# Fitting a nanobody to the CID domain of CID domain-containing protein 1

The target is the CID domain of CID domain-containing protein 1 from *Caenorhabditis elegans*. The site is a largely helical surface, where a hydrophobic patch lies among polar and charged side chains.

Target sequence: MADFTEQTLRQKLTNLSNHPSSIQTTSAWLLQNHSNRELIIRVWLKTVKKETHGSKIVNLLYVANDVSQNARKTCPQFKDEFFPAIESSFRHAIELKNAKEVEHAIGKLINVWKDRQIFTPSQCKRLHEVHQQVK

Starting nanobody: QVQLQESGGGLVQAGGSLRLSCAASGYFSLPLSEGWYRQAPGKEREFVAAIYTMGRTEYADSVKGRFTISRDNAKNTVYLQMNSLKPEDTAVYYCAALYEGPSSKSEYWGQGTQVTVSS

In silico complex, binder last:
């Protein structure tokens, strides 16, 4: 695996593809580097906010999903600290033109997170309320 | 990747019960459904039961009322409770899971567990 640097982090997040192996490999690398989670989350959110293509934002959301689901047992702080950035990314996404692909992904993610108890019921309610504002 | 491990198979008398388990481990992503399929000797694999995100279930007609699928999300485990077993239920039972990525879906299968129902 590549050594952890902020430059490598930016490259991995910017170069994400929608291929399952790209998402999974990136998420595994982030989890391996959970001691740097504050920087990871900050750069992730910055990358989301710079991105203009809905499909690339969806890839970034799937990375956050994979990290949050797979951190539950080994580093729950990663999951818990990711939540405010995820909420901010959803608020950003509802302002995008032609964001139907992102809106659809958001709805699916909230359903899975509620069903699998990834985030608390109140956290899922907050995300759902943001999602409803898009309408 | 997700790895699926079945357990709970065995030999049982007709009219008896078994509970199959399918424990998921490894990397988790966006699950759509988990389910059970079975394959008897000389026959094609056939659908038995499925459980979807948010809890909806689906059953093959041949098992309705006798089999119940359930999920324990805290343990990442899906169960198949099989009651009133018949010799025609004899088969290798496979756990399957369907996961969704941004643009494609991925299917994962367990190695199977043998269920033998004697008359």
């Amino acid at each position: 695996m590549a050594d952890f640097t902020e430059q490598t982090l930016r490259q991995k997040l910017t170069n994400l593809s929608n291929h399952p192996s790209s998402i999974q490999t990136t998420s595994a690398w982030l989890l391996q580097n959970h001691s740097n989670r504050e920087l990871i989350i900050r750069v992730w959110l910055k990358t989301v906010k710079k991105e203009t293509h809905g499909s690339k934002i969806v890839n970034l959301l799937y990375v956050a999903n994979d990290v949050s689901q797979n951190a539950r047992k080994t580093c729950p702080q990663f999951k818990d600290e990711f939540f405010p950035a995820i909420e901010s990314s959803f608020r950003h996404a509802i302002e995008l033109k032609n964001a139907k692909e992102v809106e659809h992904a958001i709805g699916k993610l909230i359903n899975v997170w509620k069903d699998r108890q990834i985030f608390t019921p109140s956290q899922c309610k907050r995300l759902h309320e943001v999602h409803q504002q898009v309408k | 990747q997700v790895q699926l491990q079945e357990s709970g198979g065995g030999l049982v008398q007709a009219g008896g019960s078994l509970r199959l388990s399918c424990a998921a481990s490894g990397y988790f992503s966006l699950p759509l459904s988990e389910g059970w399929y079975r394959q008897a000797p000389g026959k094609e694999r056939e659908f038995v039961a499925a459980i979807y995100t948010m809890g909806r279930t689906e059953y093959a007609d041949s098992v309705k009322g006798r089999f119940t699928i359930s999920r324990d999300n805290a343990k990442n485990t899906v169960y198949l409770q099989m009651n009133s077993l018949k010799p025609e239920d004899t088969a290798v039972y496979y756990c399957a899971a369907l996961y969704e990525g941004p643009s494609s879906k991925s299917e994962y299968w367990g190695q199977g567990t043998q269920v033998t129902v004697s008359s």

Residues are numbered sequentially along each chain, not by an antibody scheme. All structures, and every gain, loss or tie, are computational estimates rather than measurements.

At the outset, the binder's CDR1 sets Leu30 against target Tyr62, Leu109 and Val112. CDR2 meets target Asp115, and CDR3 reaches target Asn18 and Ile23. Binder Glu34 and Glu100 form salt bridges with target Arg116 and Lys108, respectively. Each trial modifies the parent sequence, meaning the best binder so far.

## Leucine 30 to isoleucine, serine 104 to threonine

Introducing these replacements is predicted to leave binding about the same. In CDR1, Ile30 covers the same hydrophobic patch as its isomer and also reaches target Lys108. In CDR3, Thr104 rests on target Pro20, which serine only grazes. Other contacts come and go, and the parent sequence stands.

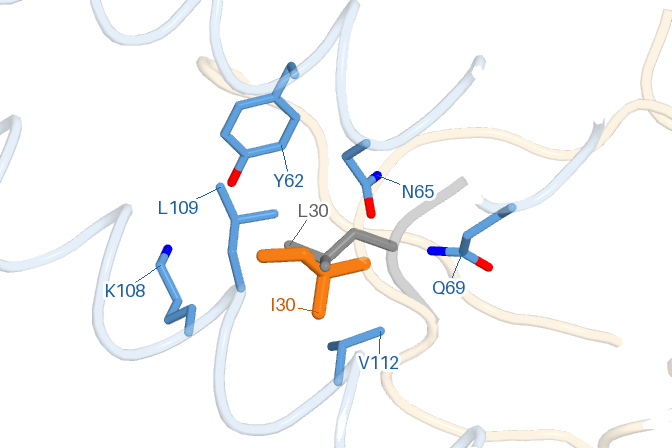
Leucine 30 to isoleucine near target Tyr62, Leu109 and Val112, with the old side chain gray, the new one orange and target residues blue. In every panel, a dashed line is a polar contact in that particular model; some don't hold up in repeat predictions, and the text doesn't count them.

## Tyrosine 27 to lysine, proline 102 to leucine

This pair yields a binder expected to grip far less firmly. In the parent sequence, Tyr27 of CDR1 lies against target Asn70, and Pro102 of CDR3 against target Asn18, Ile23 and Tyr62. The variant cannot be placed reliably, and trading either ring for a flexible chain could be responsible.

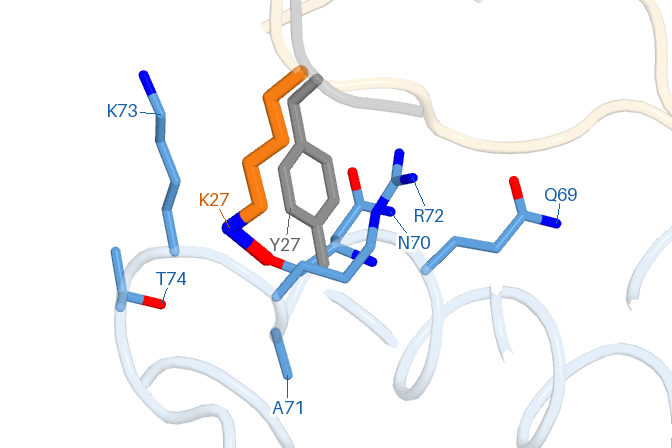
Tyrosine 27 to lysine near target Gln69 and Asn70, with the old binder laid onto the new pose.

## Tyrosine 27 to arginine, methionine 54 to tyrosine

This variant is predicted to show much weaker binding. A cation again replaces the binder's ring beside target Asn70, while a bulky aromatic replaces the CDR2 methionine that lies along target Asn111 and Asp115. No dependable pose emerges to show which is at fault.

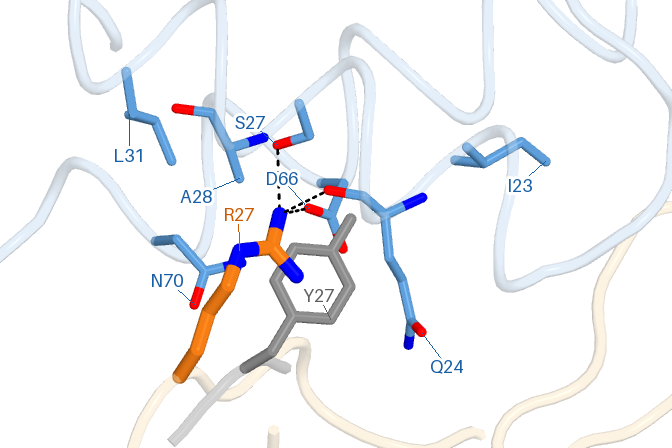
Tyrosine 27 to arginine near target Ala28, Leu31 and Asn70.

## Serine 29 to phenylalanine, leucine 30 to phenylalanine

As modelled, this binder underperforms the parent sequence. Its Phe29 keeps the backbone hydrogen bond to target Gln69 and adds packing against Pro20, Ile23 and Gln24, while its Phe30 stays on the hydrophobic patch. However, binder Tyr27, Pro31 and Thr53 lose their packing against target Asn70, Val112 and Asp115, respectively. Two large rings in CDR1 may gain contact at their neighbours' expense.

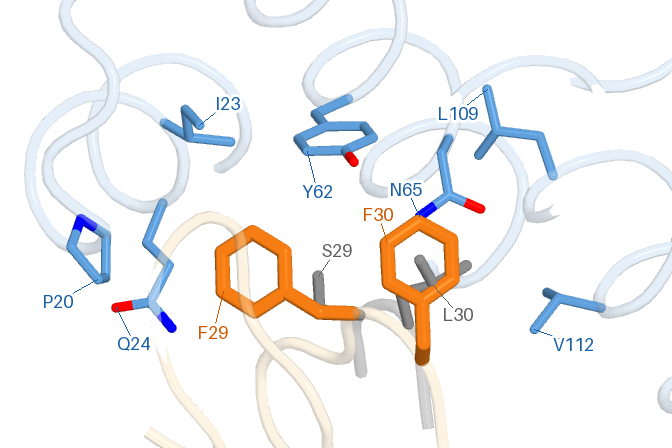
Serine 29 and leucine 30 to phenylalanine near target Pro20, Ile23, Tyr62 and Val112.

## Leucine 30 to isoleucine, glycine 101 to tyrosine

Introducing this pair is predicted to raise binding slightly. Binder Ile30 keeps leucine's partners. In CDR3, Gly101 only brushes target Tyr62, whereas Tyr101 lies against target Pro20, Ile23 and Gln24 and hydrogen-bonds to the last. A ring with a polar tip plausibly suits this mixed surface, though its effect is not isolated. Binder Pro102 also gains target Val58, and both replacements are carried forward.

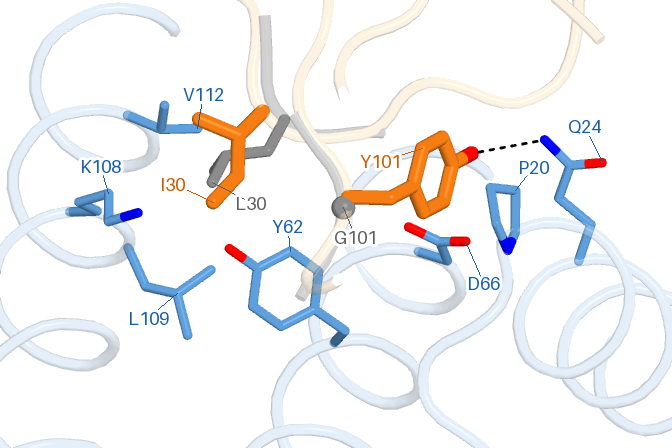
Leucine 30 to isoleucine and glycine 101 to tyrosine near target Pro20, Gln24, Tyr62 and Leu109.

## Proline 31 to aspartate, tyrosine 101 to phenylalanine

These replacements yield a binder computed to hold about as firmly as the parent sequence. In CDR1, Asp31 gives up proline's contact with target Val112 but forms a salt bridge with target Arg116. Binder Phe101 still covers target Pro20 and Gln24, without the hydrogen bond or the Ile23 contact. The changes may be minor or may offset each other, and neither is kept.

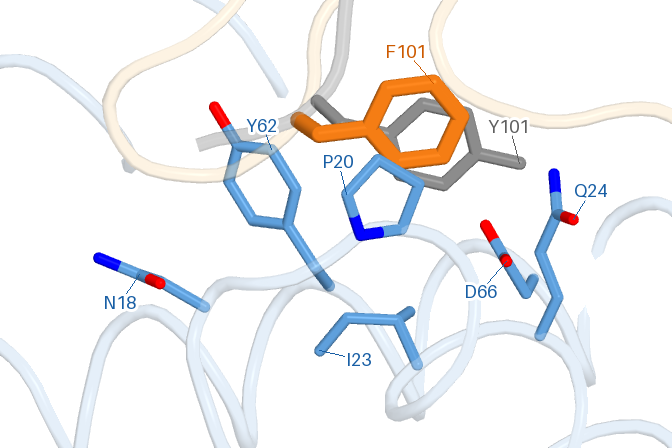
Tyrosine 101 to phenylalanine near target Pro20, Ile23 and Gln24.

## Glycine 26 to serine, proline 102 to tyrosine, serine 103 to leucine

This variant is expected to bind far more weakly. In the parent sequence, Gly26 skims target Asn70, Pro102 nestles among target Asn18, Ile23, Val58 and Tyr62, and Ser103 hydrogen-bonds to that asparagine's backbone. Larger residues may crowd this CDR3 turn, and leucine lacks serine's hydroxyl, but the variant's placement is too uncertain to confirm either explanation.

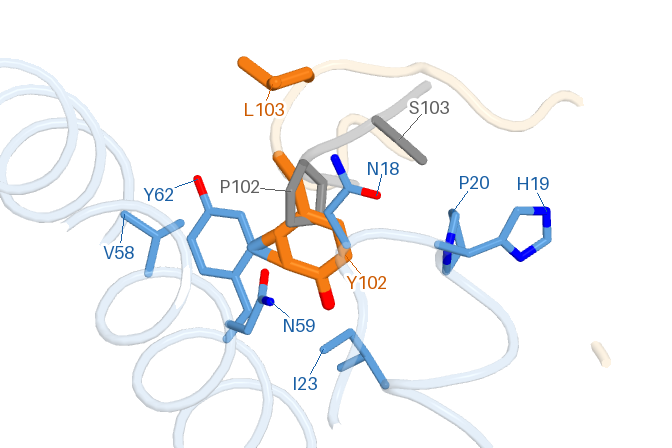
Proline 102 to tyrosine and serine 103 to leucine near target Asn18, Ile23, Val58 and Tyr62.

## Phenylalanine 28 to histidine, isoleucine 30 to leucine

In the prediction, this binder falls far short of the parent sequence, and it finds no convincing pose. Binder Phe28 ordinarily rests on target Gln69 and Asn70, and Ile30 on the hydrophobic patch. Because leucine occupies that patch in the starting design, suspicion falls on the smaller, more polar histidine, although it is not tested alone.

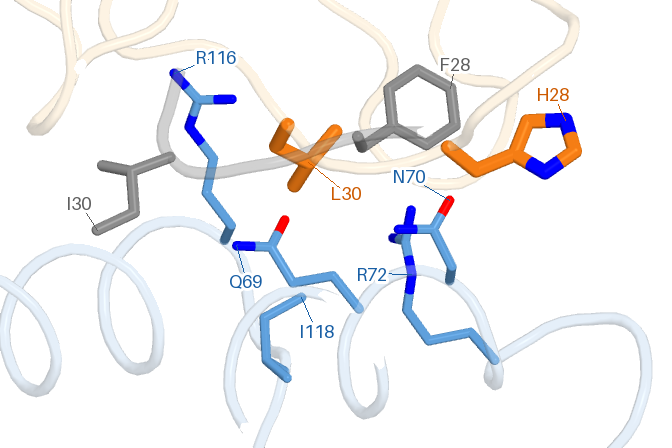
Phenylalanine 28 to histidine and isoleucine 30 to leucine near target Gln69, Asn70 and Arg116, with the old binder laid onto the new pose.

## Methionine 54 to glycine, serine 104 to glycine, serine 106 to leucine

Introducing these three replacements is predicted to strengthen binding. Binder Gly54 sheds methionine's packing against target Asp115 but preserves the backbone hydrogen bond. In CDR3, Gly104 loses a glancing touch on target Pro20, while Leu106 settles against that proline from a position where serine has no lasting contact. Covering the nonpolar ring with an aliphatic side chain is one plausible contribution. All three enter the parent sequence.

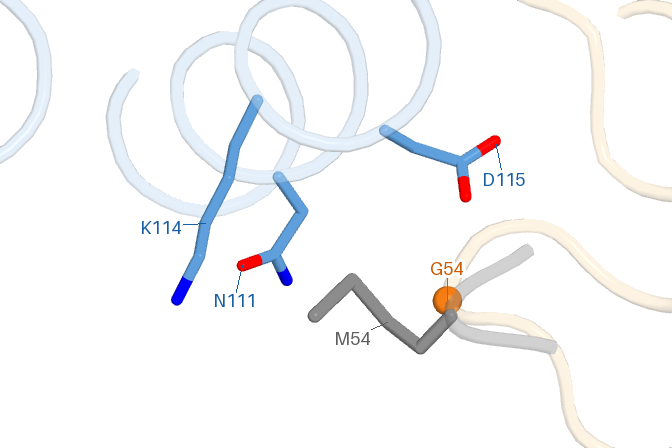
Methionine 54 to glycine near target Asn111, Lys114 and Asp115.

## Serine 103 to asparagine, glycine 104 to serine

This pair yields a binder expected to grip more firmly. Its Asn103 lies against target Asn18 without the hydrogen bonds that serine makes, and its restored Ser104 just reaches target Pro20. Farther off, binder Tyr27 gains a backbone hydrogen bond to target Asn70. The local contacts do not explain the improvement. Both replacements are kept.

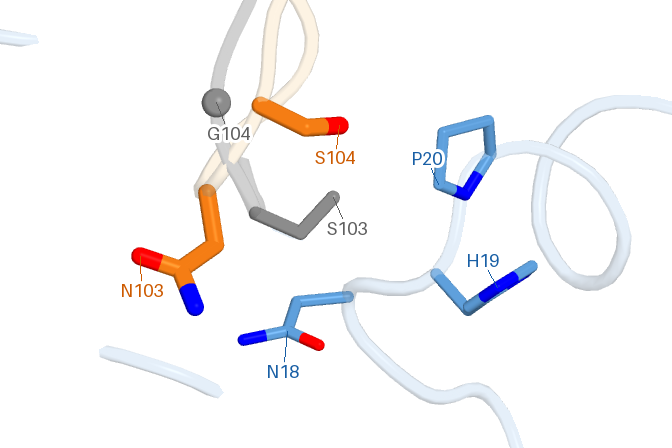
Serine 103 to asparagine and glycine 104 to serine near target Asn18, His19 and Pro20.

## Serine 29 to threonine, tyrosine 101 to glycine

This variant is predicted to show far weaker binding. Binder Ser29 makes backbone hydrogen bonds to target Asn65, Asp66 and Gln69, but threonine retains only the last, perhaps because its branched side chain shifts the loop. Binder Gly101 abandons target Pro20, Ile23 and Gln24, and neighbouring Pro102 loses target Val58. Both loops give up contacts, so the cost cannot be assigned to one.

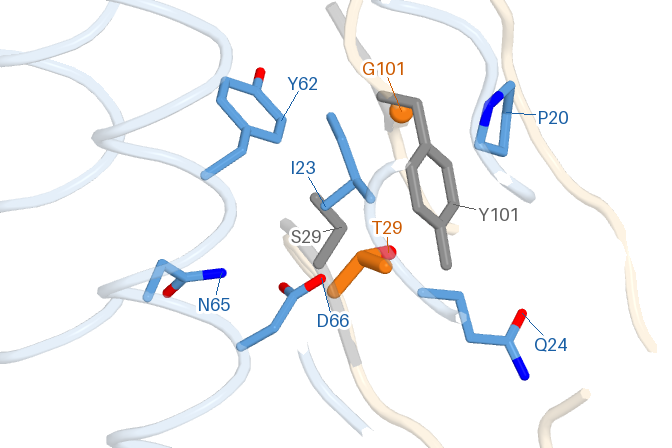
Serine 29 to threonine and tyrosine 101 to glycine near target Pro20, Gln24, Asn65 and Asp66.

## Tyrosine 101 to serine, proline 102 to asparagine, asparagine 103 to threonine

As computed, this binder underperforms the parent sequence by a wide margin. The three original residues together cover target Asn18, Pro20, Ile23, Gln24, Val58 and Tyr62. Small polar substitutes probably sacrifice both nonpolar surface and loop rigidity, although there is no trustworthy pose to inspect.

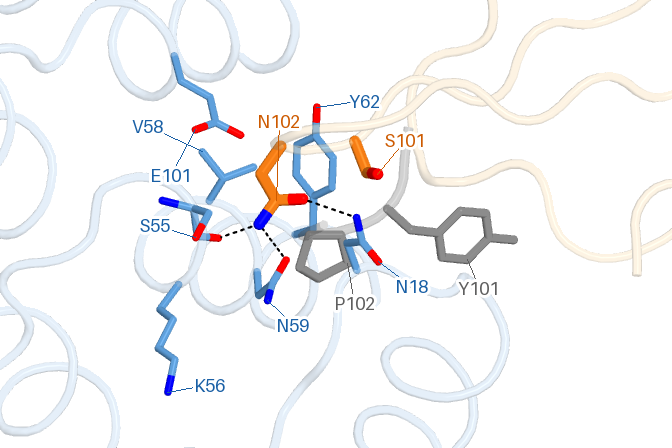
Tyrosine 101 to serine and proline 102 to asparagine near target Asn18, Val58 and Tyr62, with the old binder laid onto the new pose.

## Glycine 54 to methionine, leucine 106 to lysine

Introducing this pair is expected to lower binding. Binder Met54 touches target Asn111 but lacks glycine's backbone hydrogen bond to Asp115. Binder Lys106 leaves target Pro20, presumably because its charged end prefers water. A salt bridge gained between binder Arg71 and target Asp115 appears insufficient to compensate.

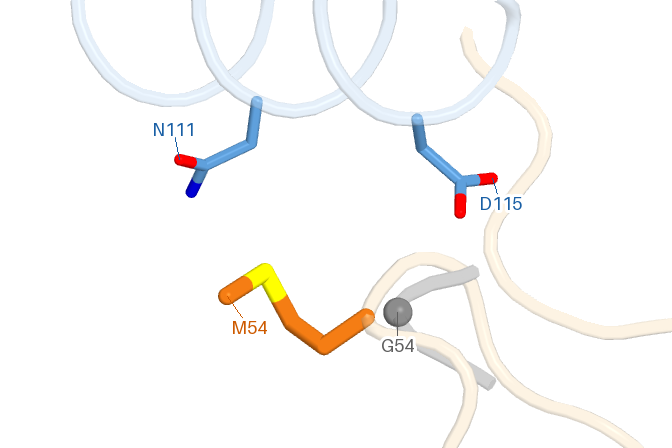
Glycine 54 to methionine near target Asn111 and Asp115.

## Proline 31 to isoleucine, serine 104 to glycine, lysine 105 to aspartate

These replacements yield a binder predicted to hold far less firmly. Its Ile31 keeps target Arg116 but loses Val112, and CDR1 hydrogen bonds rearrange. Binder Gly104 no longer grazes target Pro20, and position 105 has no persistent contact before or after. The contacts explain little, since Asp31 also loses target Val112 in a neutral variant and Gly104 appears in an improved one. Altered loop shape or the charge reversal may contribute.

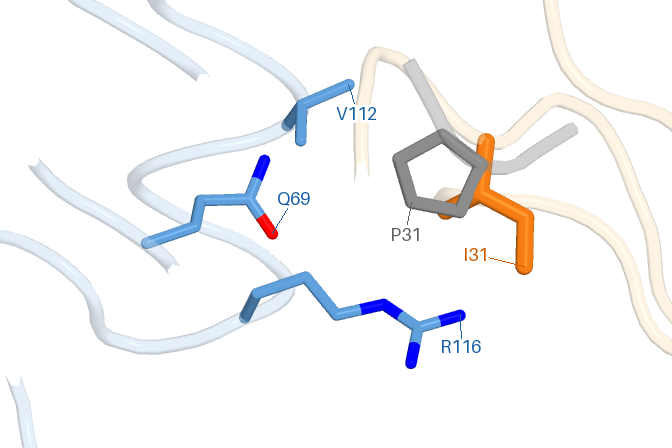
Proline 31 to isoleucine near target Gln69, Val112 and Arg116.

## The resulting design and the target's preferences

The best design overall carries leucine 30 to isoleucine, methionine 54 to glycine, glycine 101 to tyrosine, serine 103 to asparagine and serine 106 to leucine. It is predicted to bind far better than the starting nanobody, with moderate confidence in the modelled interface.

Final sequence: QVQLQESGGGLVQAGGSLRLSCAASGYFSIPLSEGWYRQAPGKEREFVAAIYTGGRTEYADSVKGRFTISRDNAKNTVYLQMNSLKPEDTAVYYCAALYEYPNSKLEYWGQGTQVTVSS

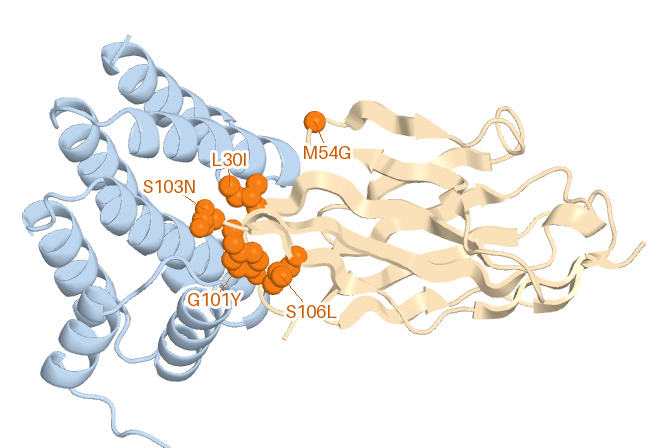
The whole final complex, with the target pale blue, the binder pale orange and side chains that differ from the start as orange spheres.

Because replacements come in groups, preferences at single positions remain inferences. In CDR1, the predictions favor aromatics at 27 and 28, serine at 29 for backbone hydrogen bonding, and isoleucine or leucine at 30 against target Tyr62, Leu109 and Val112. Proline or aspartate fits position 31, beside target Arg116. In CDR2, glycine at 54 suffices to hold target Asp115 through the backbone. The salt bridges of binder Glu34 and Glu100 persist but are untested.

In CDR3, the predictions favor an aromatic at 101, proline at 102 and leucine at 106, which together cover target Pro20, Ile23, Val58 and Tyr62, with asparagine at 103 and serine at 104 alongside. They disfavor variants that put a positive charge at binder position 27 or 106, enlarge Ser29, or remove the rings at 101 and 102.